Sequence variants of a minibinder against an alphaproteobacterial methyltransferase

The starting design is a 68-residue minibinder that sits against a methyltransferase from Alphaproteobacteria, laying a helix across one surface and pairing its own strands with those of the target. The structures and every change in binding described here come from computation, not from measurement.

Target sequence: MLKDEGSLWVIGSYHNIFRLGAAMQDLGFWVLNDIIWRKSNPMPNFKGTRFTNAHETLIWAAKSREQKRYTFNYDALKAFNEDTQMRSDWTLALCTGGERLKDENGDKAHPTQKPEALLHRVLLSASRVGDVVLDPFFGTGTTGAAAKRLGRRFIGIERDETYAKLAEKRIKAVIPAAPEDLVVTGSKKAEPKVPFGALVEAGLLAPGDKLYCPKGEREARVRADGSLVSGALTGSIHKLGALLENAPACNGWTYWRFKTDTGLRPIDALRAEIRAGMQ

Starting design: MTATEKANKALNFLERLSEYDGDFSALVILPKGSEIDITLDNGKYSVRLKITEDTATKIVDPKPRKKR

Modelled complex:
């Protein structure tokens, strides 16, 4: 079975989106959402013969219904959206002012440059740091700029040498976010489950080893069965922590710490080592 | 139909559409370690590119082809 977690995004207008959607379905793509990009500053209909063209459409799809997984950063998008579930109607401005690239004469570099904010949300929604974004109609490189800023990689295909040079210049100037700033709110559901006893089995902790509370004032010993003991009290990392702090609950992974040359570190760091080796 | 065959058909359809039906964008999001190939031959994409750290931050200019 394929481990492919990729997705396809298509962005178009009434000129082409209906044919694009039909073709995607006919080819067996699994359409996950249609998304309306509502333009906060649309260009008016200067002739007065039609409605103001105030939106474009994104179609988000997996390669087929047989695809086991696809990346969707639900909790990050919720955090991005003031703790409310992100909807499939996005209000964003057109690319104007300083964001719009100019040619050597000061004119628009590309007639339909997409705003970086739009691609930022697409990448935040459906990609992880280090994922690759392929854009076969690269243009002036908005996808590449957004990808680089967000610590994603990209491959852009562009036949027009002028656009390609503008894209390269634009992307060269992008300063990527620092790795710590790329950490997004994530679902704990995405991480492999690792019980505390696995640390003992792996030899990262041994029976008799001492763990400490955050202040270092309280200690417990690790037992062979993964329970902890402190004086007369015994329990799991969670229950014993709660008992010692006289609290209804405790996250033992962040509460209990092991001693290192540089001080006390949470045992969650040892869990992270096991998770890294599971790849 | 394999994922590669679907990708090739989609890219070729998008290429044809781009010649006639106005501007649009397409993005394919691929996890790290994905293997795909992309070539342009006689106006058709053939998806064939192994994604690595060294290849994944660049703009690819397709080989020129004769029109008609």
């Amino acid at each position: 079975m394929l481990k492919d977690e990729g997705s396809l995004w298509v962005i178009g207008s009434y000129h082409n989106i209906f044919r694009l959607g039909a073709a995607m379905q006919d080819l067996g793509f699994w359409v996950l959402n249609d998304i309306i990009w509502r333009k906060s500053n649309p260009m008016p209909n200067f002739k007065g013969t039609r409605f103001t063209n105030a939106h474009e459409t994104l179609i988000w799809a997996a390669k087929s219904r047989e695809q086991k997984r696809y990346t969707f950063n639900y909790d990050a998008l919720k955090a991005f959206n003031e703790d409310t579930q992100m909807r499939s109607d996005w209000t964003l401005a057109l690319c104007t002012g300083g964001e719009r690239l100019k040619d050597e004469n000061g004119d628009k570099a590309h007639p339909t440059q997409k705003p970086e904010a739009l691609l930022h949300r697409v990448l935040l929604s459906a990609s992880r740091v280090g994922d690759v974004v392929l854009d076969p109609f690269f243009g002036t490189g908005t996808t590449g700029a957004a990808a680089k800023r967000l610590g994603r990689r990209f491959i852009g295909i562009e036949r027009d040498e002028t656009y390609a040079k503008l894209a390269e210049k634009r992307i060269k100037a992008v300063i990527p976010a620092a790795p710590e700033d790329l950490v997004v709110t994530g679902s704990k559901k995405a991480e492999p489950k690792v019980p505390f006893g696995a640390l003992v089995e792996a030899g990262l902790l041994a029976p008799g080893d001492k763990l400490y509370c955050p202040k270092g004032e309280r200690e417990a010993r690790v037992r062979a069965d993964g329970s902890l003991v402190s004086g007369a009290l015994t329990g799991s990392i969670h229950k014993l922590g709660a008992l010692l702090e006289n609290a209804p609950a405790c996250n033992g992974w962040t509460y209990w710490r092991f001693k290192t040359d540089t001080g006390l570190r949470p045992i969650d760091a040892l869990r992270a080592e096991i998770r890294a080796g599971m790849q | 139909m394999t994922a590669t065959e679907k990708a090739n058909k989609a890219l070729n359809f998008l290429e044809r559409l781009s010649e006639y039906d106005g501007d649009f964008s397409a993005l394919v999001i691929l996890p790290k370690g994905s293997e795909i190939d992309i070539t342009l031959d006689n106006g058709k994409y053939s998806v064939r590119l192994k994604i690595t750290e060294d290849t994944a931050t660049k703009i690819v200019d397709p080989k020129p082809r004769k029109k008609r």

The binder's helix rests on target Leu20, Ala23, Leu27, Phe29 and Phe137. Its first strand, Ser25 to Leu30, runs between two target strands, forming backbone hydrogen bonds with Ser7, Trp9 and Ile11 on one side and Val132 and Leu134 on the other. Its fourth strand pairs with the target from Phe154 to Glu158. Each design below is made from, and compared with, the best one so far, called the reference. Mutations always refer to the binder.

I51L, in the third strand, is predicted to be neutral. The isoleucine touches target Val132, and the leucine keeps that contact while also reaching Ile155. The two equally sized hydrophobic side chains appear to suit this patch about equally, and the starting design remains the reference.

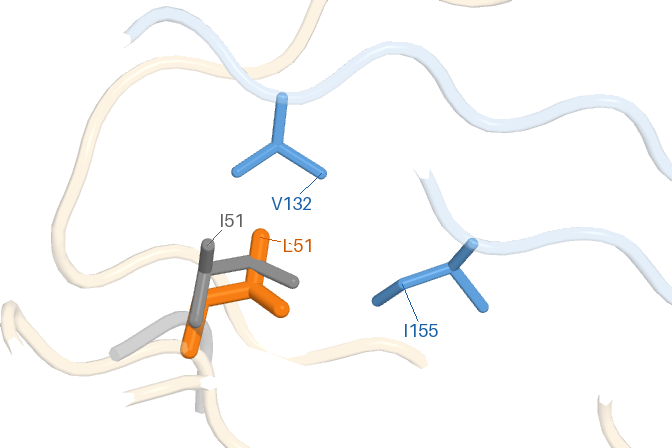
I51L is shown with the old side chain in gray, the new one in orange, and target Val132 and Ile155 in blue. Dashes in these pictures mark polar contacts in a single prediction; the text goes by what most predictions agree on, which may be fewer bonds.

D23E, in the loop after the helix, is also predicted to be neutral and is not kept. Aspartate and glutamate both hydrogen-bond through their backbone to target Asn16, and both lie against and hydrogen-bond to Thr112. The extra methylene finds no new partner.

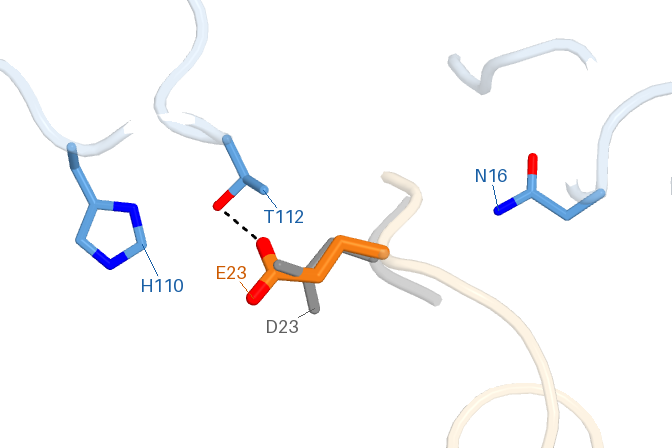
D23E is shown with target Asn16, His110 and Thr112.

D61R, just past the fourth strand, is computed to be strongly favorable. The aspartate only grazes target Glu158 and Arg159, whereas the arginine lies against Glu161. Exchanging a negative charge for a positive one near these glutamates plausibly explains the gain. Elsewhere, binder Tyr45 meets target Arg159 and binder Ala56 loses its backbone pairing with target Phe154. This design becomes the reference.

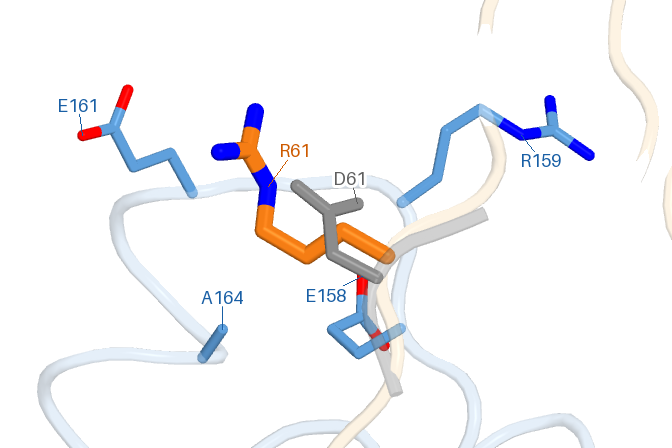
D61R is shown with target Glu158, Arg159, Glu161 and Ala164.

The pair S25A/T57D is predicted to be beneficial. In the first strand, alanine keeps the serine's backbone pairing and contact with target Ile11. In the loop before the fourth strand, the threonine touches target Phe154 and hydrogen-bonds to its backbone; aspartate does the same, and adds a bond between the two backbones and a salt bridge to target Arg153. The charge pair is an attractive explanation, but neither mutation is tested alone. Both are carried forward.

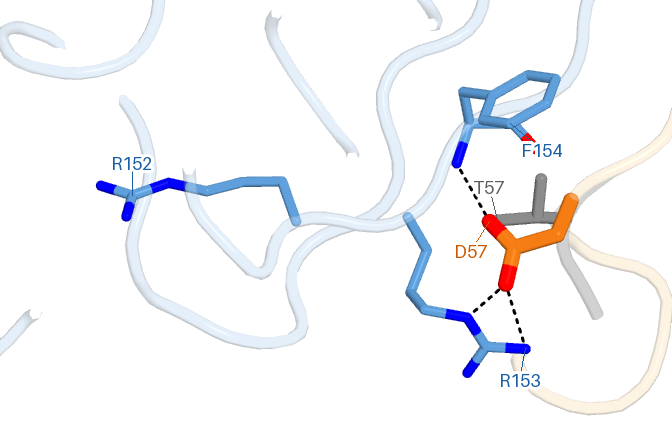
T57D is shown with target Arg152, Arg153 and Phe154.

A25G/R61E is computed to be unfavorable. Glycine preserves the backbone pairing with target Ile11 but has no side chain to rest on it. Binder Arg61 forms a salt bridge with target Glu161 in the reference, while glutamate scarcely reaches Glu158, Glu161 or Ala164. The result fits the idea that this acidic patch disfavors another acid, although the glycine may contribute. The reference stands.

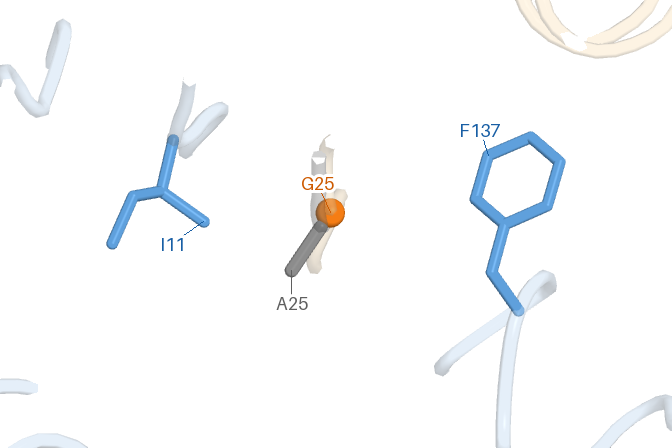
A25G is shown with target Ile11 and Phe137.

In the helix, K6I is predicted to be deleterious. The lysine lies along target Phe29 and hydrogen-bonds to the backbone of Gly28 and Lys63. Isoleucine instead touches target Gly6, Ser7 and Lys63, with those bonds gone. The site seems to favor a long side chain that can donate hydrogen bonds from its tip, and the lysine stays.

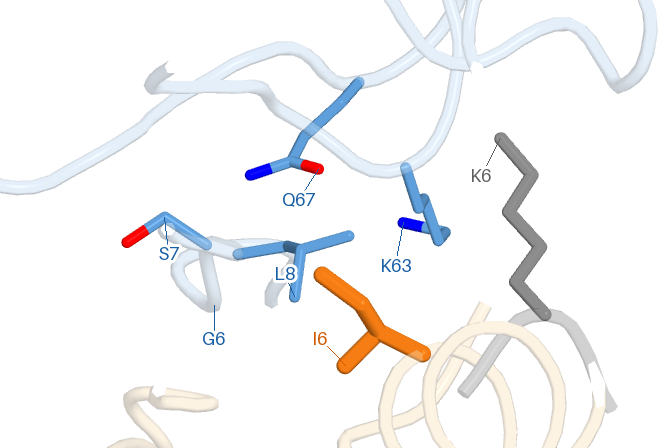
K6I is shown with target Gly6, Ser7 and Lys63, with the old binder overlaid on the new pose.

K6Q/S34E is computed to be unfavorable. Glutamine touches target Lys63 and hydrogen-bonds to Gln67, but reproduces neither the lysine's bonds to the target backbone nor its contact with Phe29. In the loop after the first strand, the serine hardly meets the target's N-terminus, whereas glutamate forms a salt bridge with Lys3 there. Losing binder Lys6 may again be costly, though the two effects cannot be separated. Neither mutation is kept.

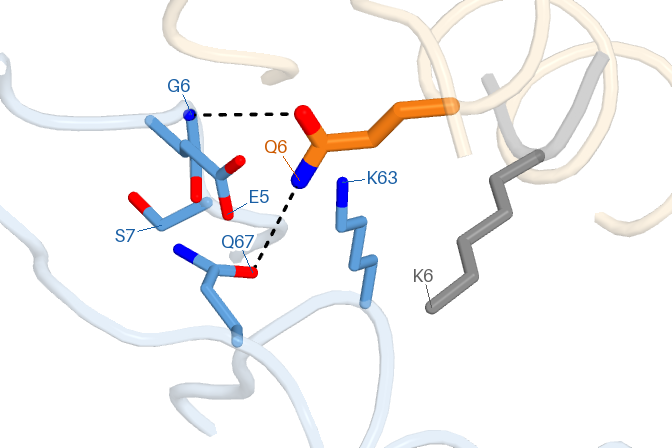
K6Q is shown with target Glu5, Lys63 and Gln67, with the old binder overlaid on the new pose.

The combination L27F/R61K is predicted to be deleterious and is set aside. From the first strand, the leucine nestles among target Leu119, Val133 and Thr143. Phenylalanine retains these neighbors and the backbone pairing, and also presses on target Trp9, Val122 and Asp135. Lysine keeps the salt bridge to target Glu161 but no longer lies against it as arginine does. The ring may crowd its pocket, the lysine may fit less closely, or both.

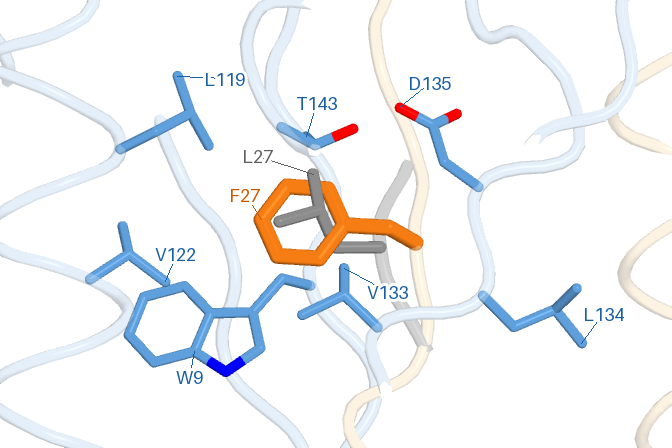
L27F is shown with target Trp9, Leu119, Val122, Val133, Asp135 and Thr143.

A26F, also in the first strand, is computed to be unfavorable. Alanine sits against target Pro136 and Phe137, and phenylalanine extends further to Leu8 and Val10. Meanwhile, binder Pro31 and Glu35 lose contacts with the target's N-terminus. A bulky ring here may disturb how the rest of the binder is seated, and alanine is retained.

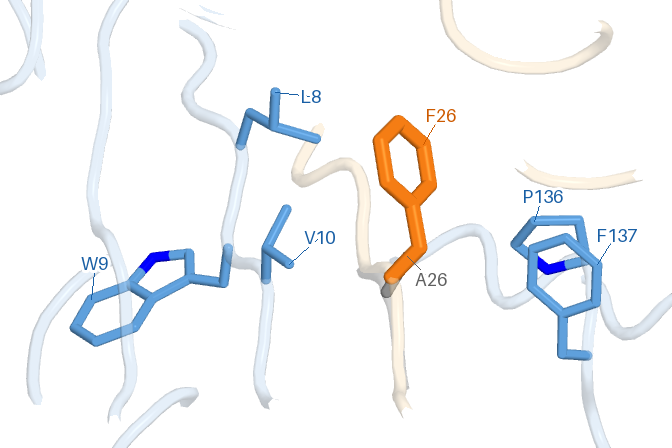
A26F is shown with target Leu8, Val10, Pro136 and Phe137.

The loop mutation T55M is predicted to be deleterious. Threonine only brushes target Ile155, while methionine settles against it, so the local contacts do not explain the result. Contacts are lost elsewhere, including that of binder Ile51 with target Leu134, and the reference is unchanged.

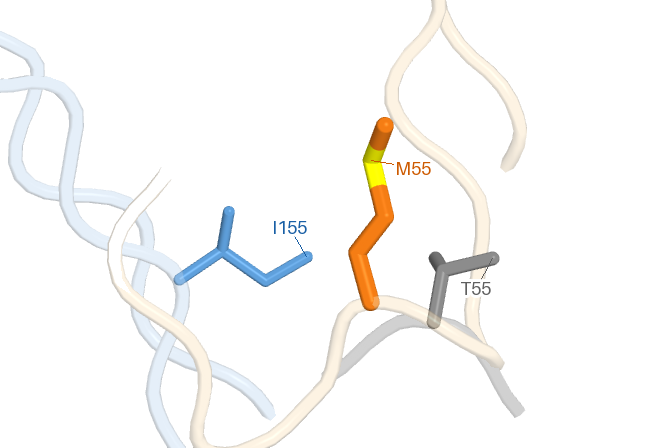
T55M is shown with target Ile155.

In the fourth strand, K58Y/I59P is computed to be strongly unfavorable. The lysine's backbone pairs with target Gly156, but the tyrosine loses this bond and has little contact with the target. The isoleucine rests on target Phe138, Ala167 and Glu168, and proline trades Ala167 for Ala164. Proline lacks an amide hydrogen and fits poorly within strands, so disrupted pairing is a likely cause, although its share is not isolated. Both mutations are dropped.

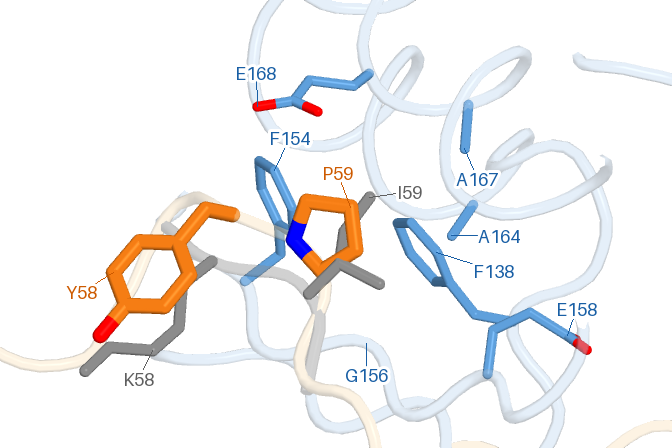
K58Y/I59P is shown with target Phe138, Phe154, Gly156, Ala164, Ala167 and Glu168.

A7I, in the helix, is predicted to be beneficial. Alanine has no consistent contact with the target, whereas isoleucine reaches target Phe29; nearby, binder Ala3 comes against target Lys63. The larger aliphatic group probably covers aromatic surface that a methyl group cannot reach. The mutation joins the reference.

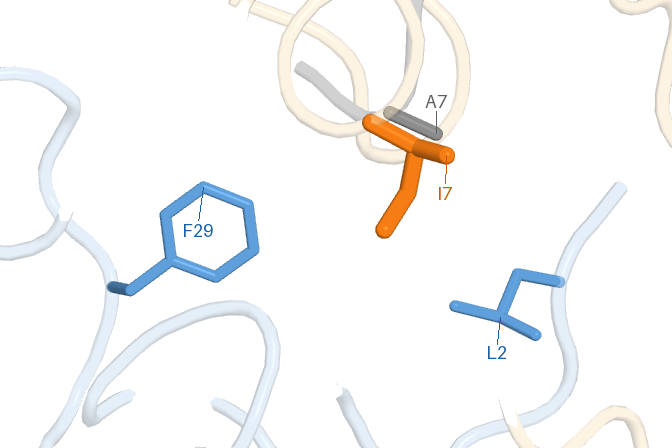
A7I is shown with target Leu2 and Phe29.

F13W/I29V is computed to be unfavorable. On the helix, phenylalanine touches target Arg19, Leu20 and Ala23, of which tryptophan keeps only Ala23. In the first strand, isoleucine contacts target Trp9, Ala126, Ser127 and Val133, while valine retains just Ser127 and the backbone pairing with Ser7. Both the enlargement and the trimming reduce packing, so either could be responsible, and neither is adopted.

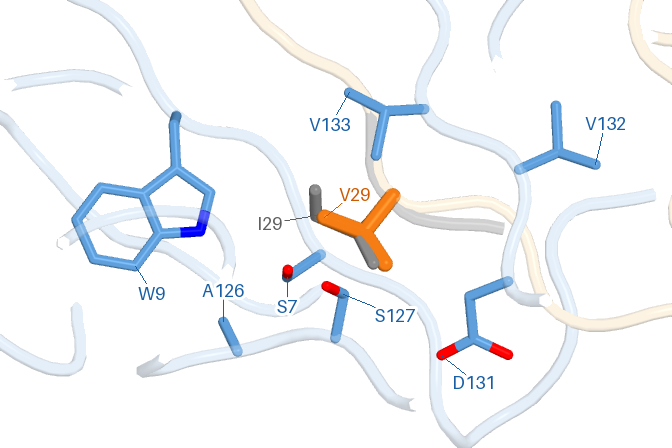
I29V is shown with target Ser7, Trp9, Ala126, Ser127 and Val133.

The pair A10F/A25G is computed to be favorable. At helix position 10, alanine touches only target Phe29, whereas phenylalanine occupies a hydrophobic pocket lined by Leu8, Val10, Ala23, Met24, Leu27 and Phe29. Glycine again keeps the backbone pairing with target Ile11 and gives up the side-chain contact. Filling the pocket is a plausible source of the gain, but neither mutation is examined alone. Both enter the reference.

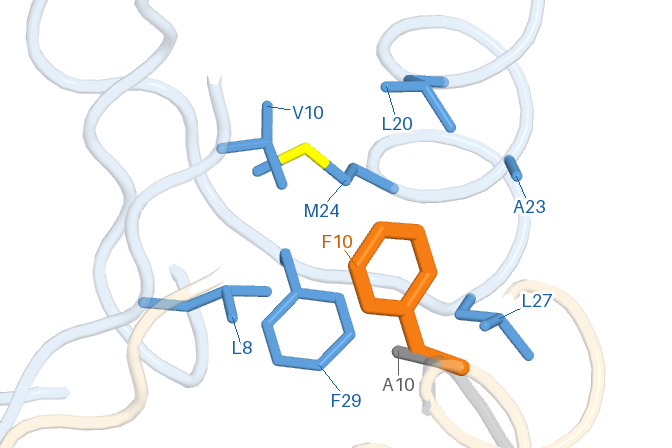
A10F is shown with target Leu8, Val10, Ala23, Met24, Leu27 and Phe29.

In the third strand, L49I is predicted to be neutral. Both side chains lean on target Ile157, which suggests that the position of the branch matters little here. Leucine stays.

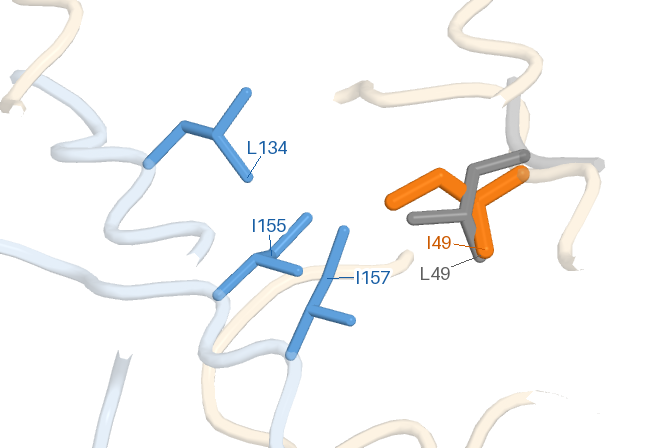
L49I is shown with target Leu134, Ile155 and Ile157.

The charge reversal D23K is predicted to be neutral and is not carried forward. Lysine gives up the aspartate's salt bridge with target Lys114, touches Thr112 and keeps the backbone hydrogen bond to Asn16. Since neither glutamate nor lysine shifts the outcome, this loop position may act mainly through its backbone.

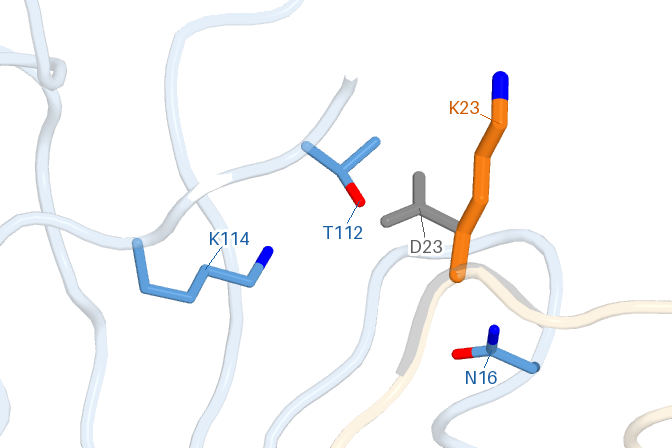
D23K is shown with target Asn16, Thr112 and Lys114.

L17F, late in the helix, is predicted to be neutral. Leucine only skims target Arg19 and Leu20, while phenylalanine lies against both and against Asn16. Binder Phe24 loses its own contact with target Asn16, so one ring may simply take surface from another. The reference is retained.

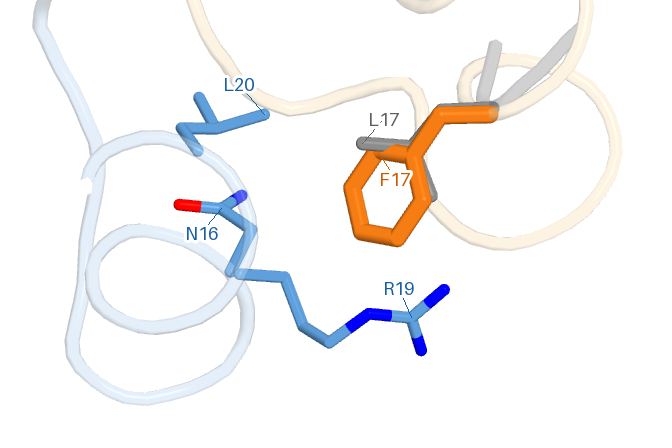
L17F is shown with target Asn16, Arg19 and Leu20.

The best design overall carries A7I/A10F/S25G/T57D/D61R relative to the start. Together these mutations are computed to be strongly favorable, and the interface is modelled with confidence.

Final design: MTATEKINKFLNFLERLSEYDGDFGALVILPKGSEIDITLDNGKYSVRLKITEDTADKIVRPKPRKKR

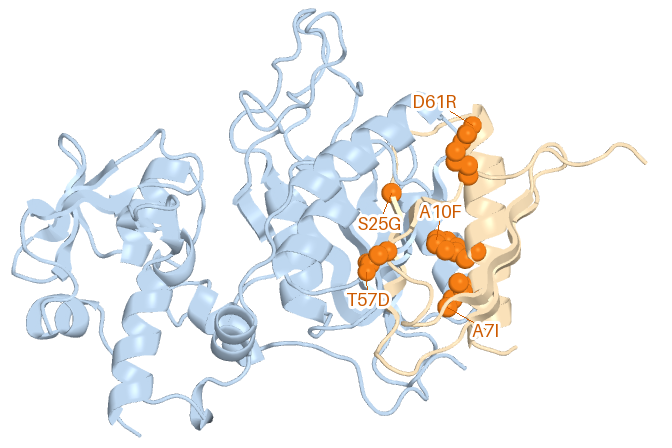
The final complex is shown with the target in pale blue, the binder in pale orange, and the side chains that differ from the start as orange spheres.

The predictions favor a binder anchored by strand pairing, with positions 25 to 30 running between two target strands and positions 58 to 60 following target Gly156 and Glu158. Along these binder strands, the preferred designs have small residues at 25 and 26 and aliphatic ones in Leu27, Ile29 and Ile59. On the helix they place isoleucine at 7 against target Phe29, phenylalanine at 10 in the adjoining pocket and phenylalanine at 13 over target Ala23, while lysine at 6 bonds to the target backbone. They also match local charge, with arginine at 61 beside target Glu161 and aspartate at 57 beside target Arg153. The support is most direct for binder Lys6, Ile7, Ala26 and Arg61, each tested by a single mutation; the other preferences rest on paired changes.

Binder positions 17, 23, 49 and 51 tolerate the substitutions tried. The predictions argue against replacing Lys6, or placing an aromatic ring at 26 or methionine at 55. With less certainty about the individual cause, they also disfavor proline in the fourth strand, larger residues at 13 or 27 and a shorter one at 29, and neither acid tried at 61 appears in the better design of its comparison. Added contact alone does not ensure better predicted binding: bulk seems to help where it covers open hydrophobic surface and leaves the paired strands undisturbed.